The target was a DUF6883 domain-containing protein from Chloroflexota. Its site combined a helical region rich in lysine and arginine, a strand surface with several hydrophobic side chains, and the neighbouring loops. The binder was a 124-residue nanobody.

Target sequence: MRIIGEVVIPPDKLSRYLLVWRPKSDKSQFLAQAGFTTQNTTDLDRALRRLVIENDAIPDRRDEYGQFVQIEGLLTGPSATLHVVIVWIRPANDARFRFVTLKPAR

Starting nanobody: QVQLQESGGGLVQAGGSLRLSCTVSGRIGDDEITGWFRQAAGKGREFVAAMIWFDGETYHTDSVKGRFTISKDSAKNTMYLQMNSLKPEDTAVYYCAHGDLDSWAFGKYDDLNWGQGTQVTVSS

A model of the two together, with the target as the first chain:
């Protein structure tokens, strides 16, 4: 299915989670390969929203948290393009899908 | 390996309140989530409520929304479930669960850490 309408991308997920180095499950070194840093978080926000528009959302599971979908696609940054899988959730009482996390695609 | 210490269960009349506690041993990462599941006799385990430690983002199942409130005390590594307006259908064993965001997000529930469970019984 295609997600229609606005998605929710919490700014702190970008500036304090995805782009900050962590000793476990680090996303920041992967994202840095495409030029995403804490200095251009708006570039990452735009790239994520474009990926949603350009790709189908695949239902993953529905459980008591809500509906989970995955979107696999190309995340284009200032210096390169990454192939990613992104998890989104629509909570049971919200119409909007919310960004959860991402990982490299194979 | 993370250890979970649960407390706060018991017997209460319908309309009453209980507060559950779940203390997480060791260091909690910003990208970790803690919450409660419950299992009534003869039923599967179902989600109740959870909170992401990093930003306090919360989720509740619809049947408890407005009645249960999840909160945290980061200094004590403890998460609380305040259960108000309890109903007989809330009777179950309540399990605390804790793990990283990727495990939860990609559906790897076996990779979560689970508490021992605490009985909550709501009499009519």

All structures and outcomes here were computed, and none was measured. Numbering runs sequentially along each chain and follows no antibody scheme. Every swap was made in the binder, and each step was compared with its parent, the best design up to that point.

## Step 1: Asp30Asn + Phe54Val

Asp30 in CDR1 grazed target Arg22, and Phe54 in CDR2 lay against target Arg16. The modelled interaction was essentially unchanged, so the parent stayed. Asn30 hydrogen-bonded to the backbone of target Arg16, while Val54 contacted target Asp12 and Arg16. These new contacts brought no net benefit.

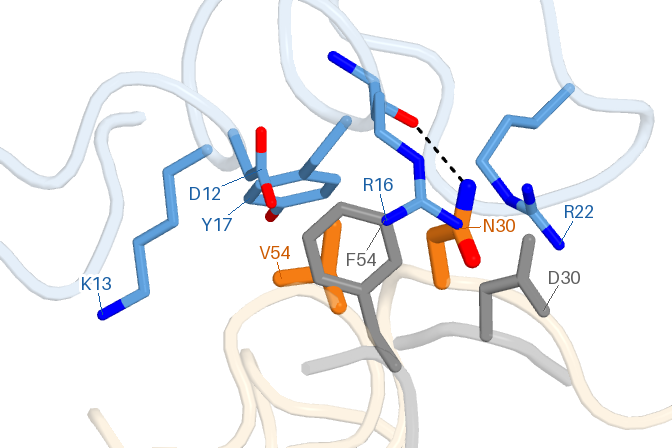
Phe54Val and Asp30Asn near target Asp12, Arg16 and Arg22, with old side chains gray, new ones orange and target residues blue. Each close-up shows one of several predicted models, with close polar atoms joined by dashes; the description keeps to bonds found in a majority of the models.

## Step 2: Asp102Asn + Gly107Pro + Tyr109Trp

In CDR3, Asp102 formed a salt bridge with target Lys27 and a hydrogen bond to target Thr101. Gly107 brushed target Arg61, to which Tyr109 hydrogen-bonded. The modelled interaction became far weaker, with no reliable pose. Lost charge or a proline-constrained loop could have been responsible, but the effects were not separable.

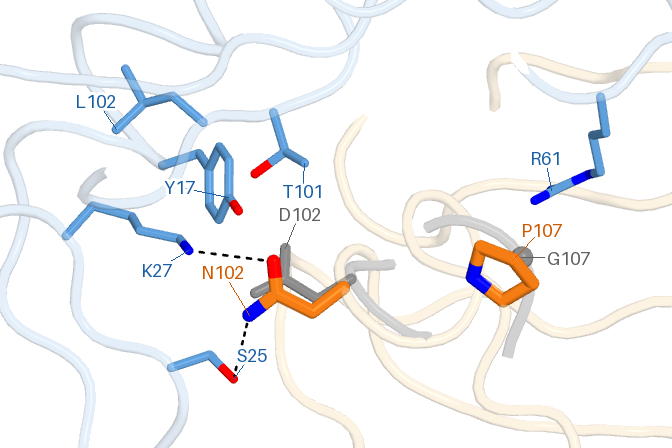
Asp102Asn and Gly107Pro with target Lys27, Arg61 and Thr101.

## Step 3: Tyr59Phe + Phe106Arg + Tyr109Arg

Tyr59 in CDR2 lightly touched target Ile89 and Arg98. Phe106 in CDR3 rested on target Val85, Val87, Thr101 and Lys103, and Tyr109 hydrogen-bonded to target Arg61. Together the swaps greatly weakened the modelled interaction, leaving the binder's placement uncertain. Arg106 may have been a poor match for a partly hydrophobic patch beside a lysine.

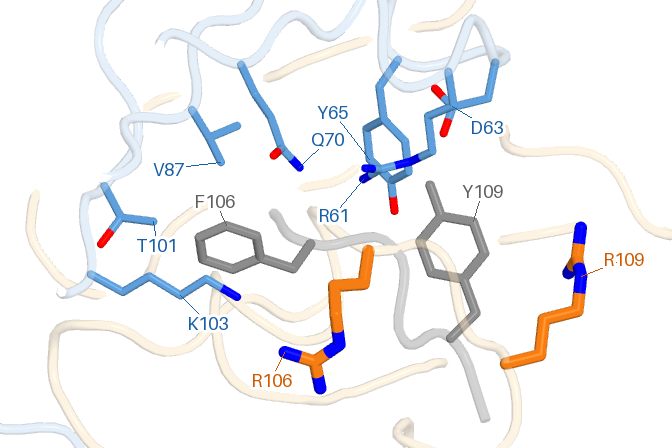
Phe106Arg and Tyr109Arg laid onto the parent's pose, near target Arg61, Val87 and Lys103.

## Step 4: Tyr59Glu + Phe106Met

Tyr59 skimmed target Ile89 and Arg98, while Phe106 covered the patch around target Val87. A far weaker modelled interaction followed, without a dependable structure. Methionine kept position 106 hydrophobic, so the new charge near target Ile89 was a plausible cause, though an unproven one.

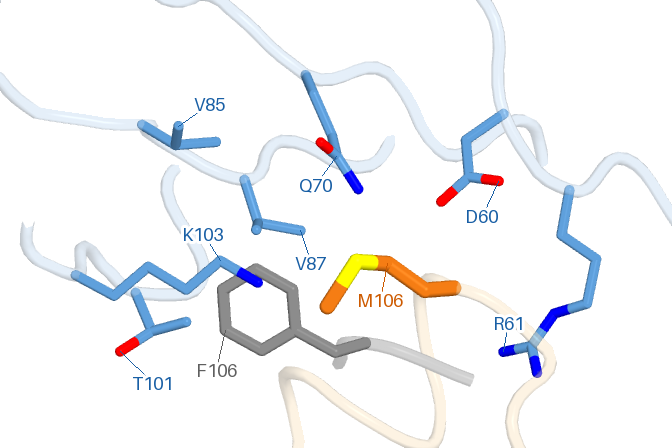
Phe106Met with target Val85, Val87, Thr101 and Lys103.

## Step 5: Phe54Arg + Phe106Gly

Phe54 had leaned on target Arg16, and Phe106 on the target's strands. The modelled interaction weakened sharply, and no pose could be trusted. Arg54 might have been repelled by the basic helical region, and glycine left no side chain at 106 for packing.

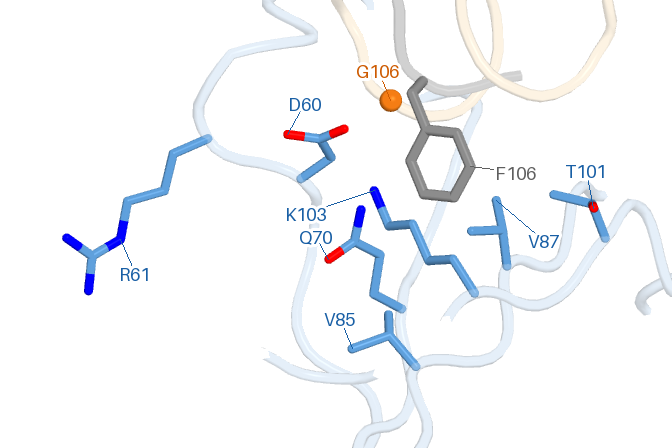
Phe106Gly beside target Val85, Val87 and Lys103.

## Step 6: Phe54Asp + Trp104Val + Ala105Ile

Phe54 contacted target Arg16. Trp104 and Ala105 sat against target Phe68 and Val87, respectively, and both made backbone hydrogen bonds to target Arg61. This variant's modelled interaction was much weaker and its geometry unresolved. Adjacent beta-branched residues may have disturbed the fit of CDR3, although Asp54 could also have contributed.

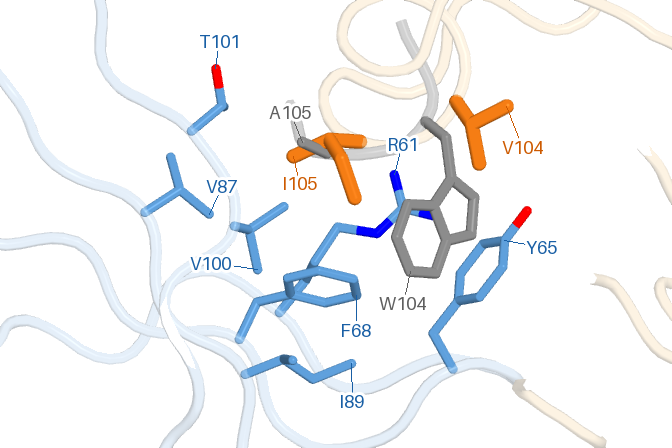
Ala105Ile and Trp104Val with target Arg61, Phe68 and Val87.

## Step 7: Leu112Tyr

Leu112 in CDR3 had no consistent contact with the target. The modelled interaction held level, and the swap was not kept. Tyr112 found no steady partner either, which probably explained the tolerance. Elsewhere, binder Asp30 and Asp31 gained salt bridges to target Arg16 and Arg22, respectively, without an overall gain.

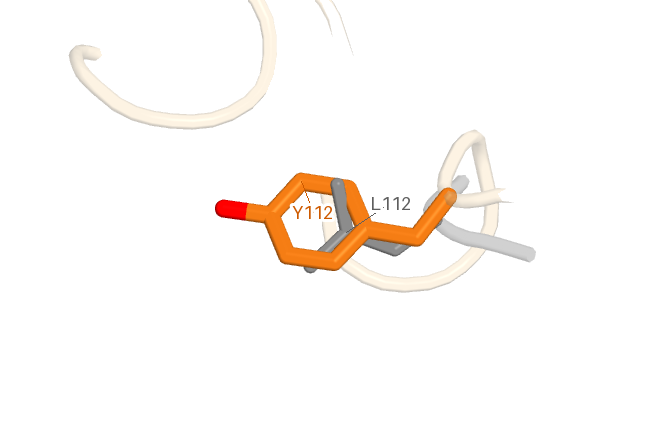
Leu112Tyr, with no target residue close enough to be drawn.

## Step 8: Tyr59Val + Leu101Phe + Asp102Gly

Tyr59 grazed target Ile89 and Arg98, Leu101 nestled against target Tyr17 and Val100, and Asp102 engaged target Lys27 and Thr101. The modelled interaction came out far weaker, with no credible pose. Crowding at 101 and loss of the carboxylate at 102 were both possible reasons.

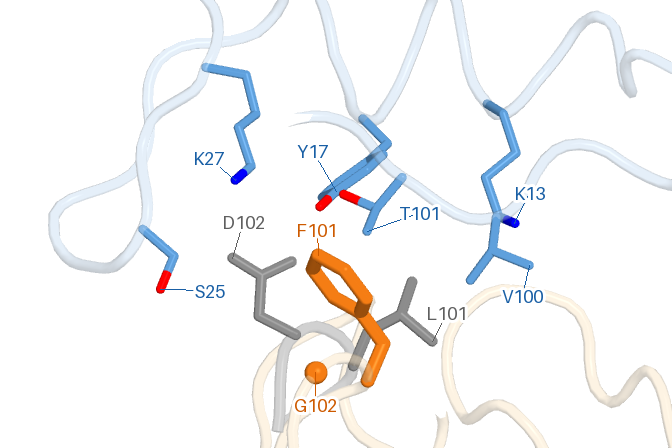
Leu101Phe and Asp102Gly laid onto the parent's pose, near target Tyr17, Lys27 and Val100.

## Step 9: Asp30Trp

Asp30 made only glancing contact with target Arg22. Replacing it weakened the modelled interaction. Trp30 lay against target Arg16 and Tyr17, and binder Asp31 gained a salt bridge to target Arg22, so the contacts alone did not explain the loss. A bulky ring may have suited this charged region less than a small polar group.

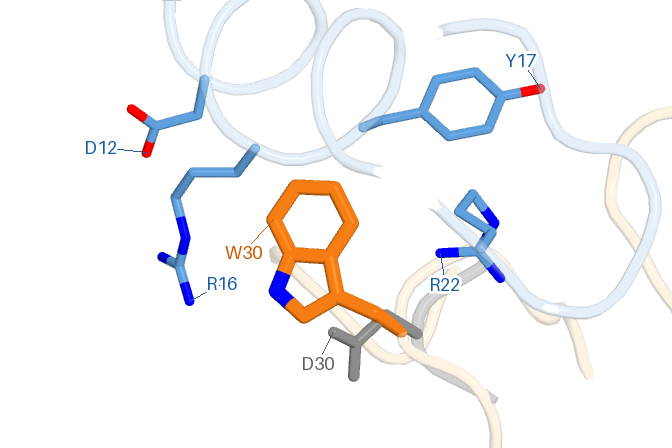
Asp30Trp with target Arg16, Tyr17 and Arg22.

## Step 10: Asp30Trp + Ala105Tyr + Phe106Tyr

Asp30 brushed target Arg22, while Ala105 and Phe106 both touched target Val87. The result was a much weaker modelled interaction and no reliable placement. Trp30 alone had cost less, which suggested that one or both tyrosines added harm, perhaps by overfilling the alanine's space.

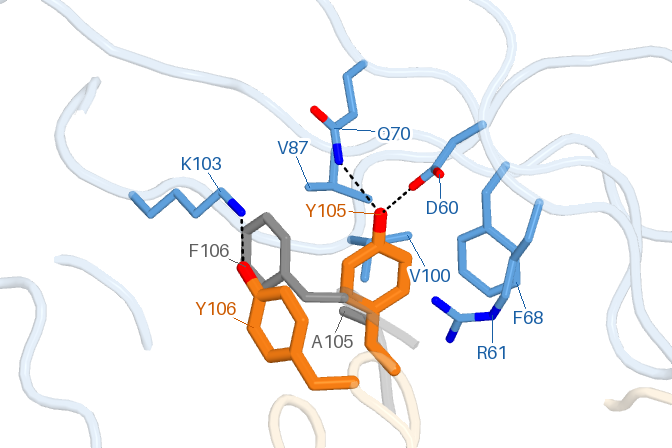
Ala105Tyr and Phe106Tyr near target Arg61, Phe68, Val87 and Lys103.

## Step 11: Asp31Asn + Tyr59Gly + Gly107Leu

Asp31 rested on target Tyr17. Tyr59 just reached target Ile89 and Arg98, as Gly107 did target Arg61. The modelled interaction weakened greatly, and the new contacts could not be established. Adding a glycine to one loop and removing one from another may have changed their shapes. The starting design remained the parent.

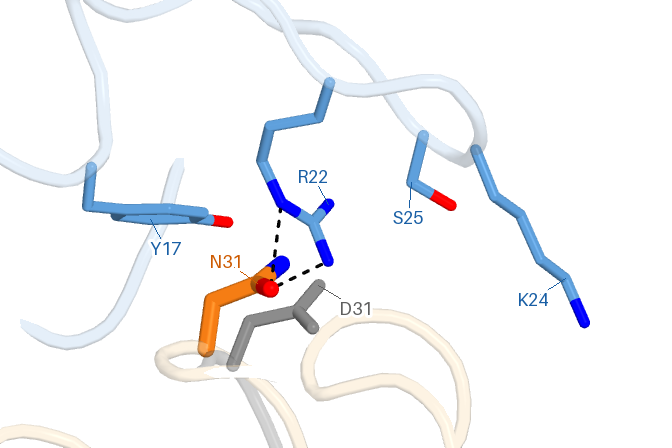
Asp31Asn with target Tyr17 and Arg22.

## Step 12: Glu32Tyr + Phe54Val

Glu32 in CDR1 had no steady target partner, and Phe54 lay on target Arg16. The modelled interaction got stronger, and both swaps were carried forward. Val54 fitted against target Asp12, Lys13 and Arg16, while Tyr32 made no lasting contact. Binder Asp30 and Asp31 formed salt bridges to target Arg16 and Arg22, and binder Asp55 met target Pro10.

Val54 had given no gain alongside Asn30 in step 1. Tyr32 may therefore have helped indirectly, but neither swap was tested alone.

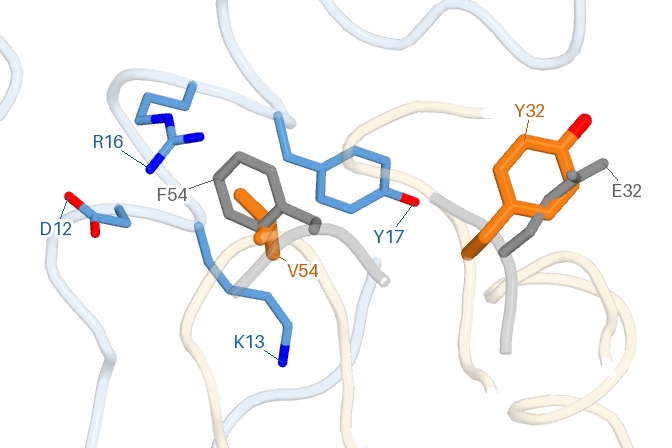
Phe54Val and Glu32Tyr with target Asp12, Lys13, Arg16 and Tyr17.

## Step 13: Tyr109Arg

In the new parent, Tyr109 lay against target Arg61 and hydrogen-bonded to it and to target Asp63. Arginine strengthened the modelled interaction and was kept. Arg109 formed a salt bridge with target Glu64, suggesting that a positive charge suited this acidic loop. The loss in step 3 thus probably came from the accompanying swaps, although the parent had differed.

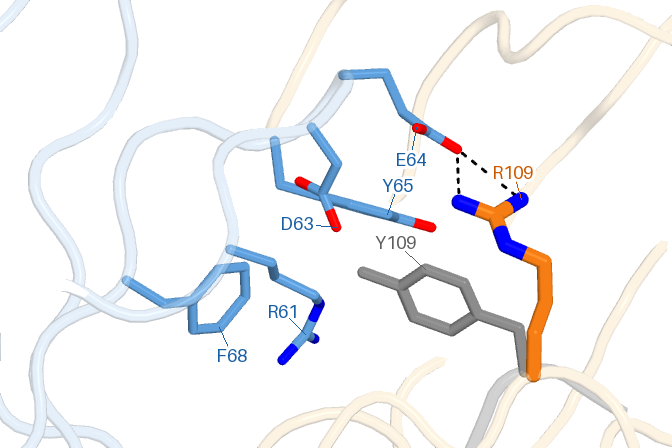
Tyr109Arg near target Arg61, Asp63 and Glu64.

## Step 14: Tyr59Leu + Asp102Leu

Tyr59 now sat against target Tyr65, Ile89 and Pro91. Asp102 paired with target Lys27 and hydrogen-bonded to target Tyr17 and Thr101. The modelled interaction got weaker, and the parent was retained.

The pose shifted, with Leu59 on target Tyr65, Phe68 and Ile89, and Leu102 on target Val87 and Lys103. Binder Asp31 took over the salt bridge to target Lys27, and binder Asp30 switched from target Arg16 to Arg22. The new packing apparently did not make up for the polar network at 102, though Leu59 may have shared the cost.

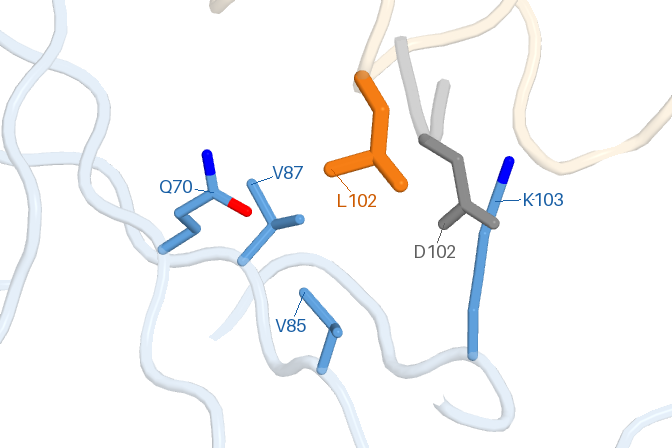
Asp102Leu with the old binder laid onto the new pose, near target Val87 and Lys103.

## Step 15: Asp30Asn + Ser103Asp + Asp111Phe

Asp30 held a salt bridge to target Arg16, whereas Ser103 and Asp111 in CDR3 had no stable target contacts. A stronger modelled interaction resulted, and this variant became the parent.

Asn30 hydrogen-bonded to the backbone of target Arg16, Asp103 remained without a steady partner, and Phe111 grazed target Tyr65. Binder Val54 gained contact with target Tyr17 and binder Phe106 with target Gln70, while binder Trp104 lost target Ile89. The loops may have settled differently, but no single swap could be credited.

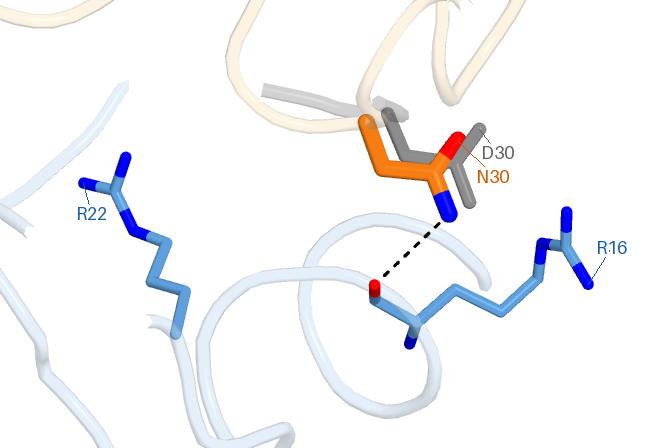
Asp30Asn with target Arg16 and Arg22.

## Step 16: Phe106Leu

Phe106 lay across target Gln70, Val87, Thr101 and Lys103. The modelled interaction hardly changed, and phenylalanine stayed. Leu106 only skimmed target Arg61, Gln70, Val87 and Lys103. The ring thus seemed dispensable in this parent, a caution against blaming earlier combined losses simply on its removal.

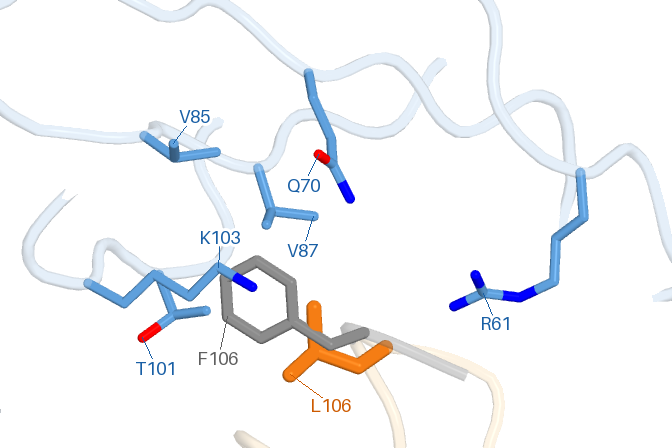
Phe106Leu with target Arg61, Gln70, Val87 and Lys103.

## Step 17: Asp102Glu

Asp102 had its salt bridge to target Lys27 and hydrogen bonds to target Tyr17 and Thr101. Lengthening the side chain left the modelled interaction about the same, so the parent stood. Glu102 kept the salt bridge but not the hydrogen bonds, and binder Phe106 traded target Thr101 for Val85. Charge appeared to matter more here than exact geometry.

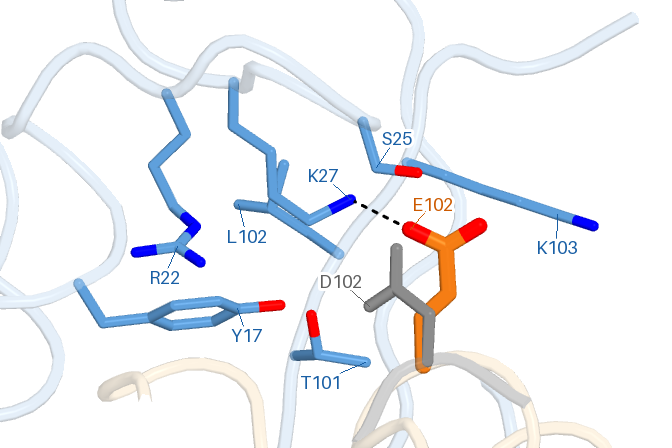
Asp102Glu near target Tyr17, Lys27 and Thr101.

## The resulting design

The best design came from step 15 and carried Asp30Asn + Glu32Tyr + Phe54Val + Ser103Asp + Tyr109Arg + Asp111Phe. Its modelled interaction was far stronger than the starting design's, and its interface was predicted with confidence.

Final nanobody: QVQLQESGGGLVQAGGSLRLSCTVSGRIGNDYITGWFRQAAGKGREFVAAMIWVDGETYHTDSVKGRFTISKDSAKNTMYLQMNSLKPEDTAVYYCAHGDLDDWAFGKRDFLNWGQGTQVTVSS

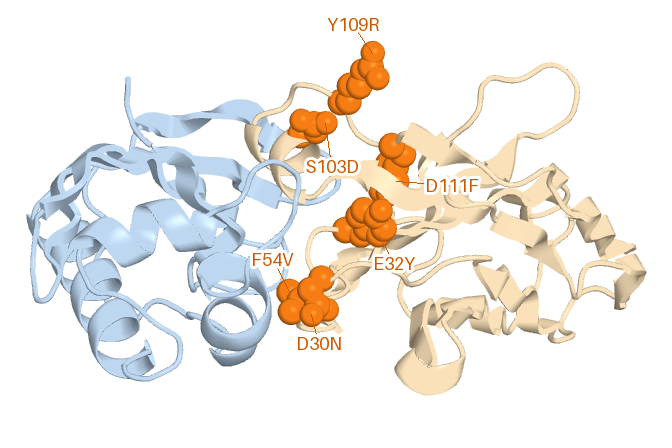
The whole final complex, with the target pale blue, the binder pale orange and side chains that differ from the start as orange spheres.

## What the predictions favored

CDR3 carried much of the predicted interface. Binder Leu101, Trp104, Ala105 and Phe106 covered the surface around target Phe68, Val87 and Val100, with backbone hydrogen bonds to target Arg61. The predictions favored an acid at binder position 102, facing target Lys27, and accepted phenylalanine or leucine at 106. Arginine at 109 was the only isolated gain, although its salt bridge to target Glu64 was not among the final design's contacts.

Against the target's basic region, the favored binder had a small polar residue at 30, valine at 54, and acids at 31 and 55 paired with target Arg22 and Lys13. Binder Glu57 paired with target Arg98, while binder Tyr59 and framework Phe47 met target Tyr65. Most of these roles rested on contacts alone, without an isolating swap.

The predictions disfavored tryptophan at binder position 30. They also disfavored combinations that removed the acid at 102, replaced Tyr59 or Gly107, enlarged Ala105, or put arginine or glycine at 106, though each swap's share of those losses remained unknown.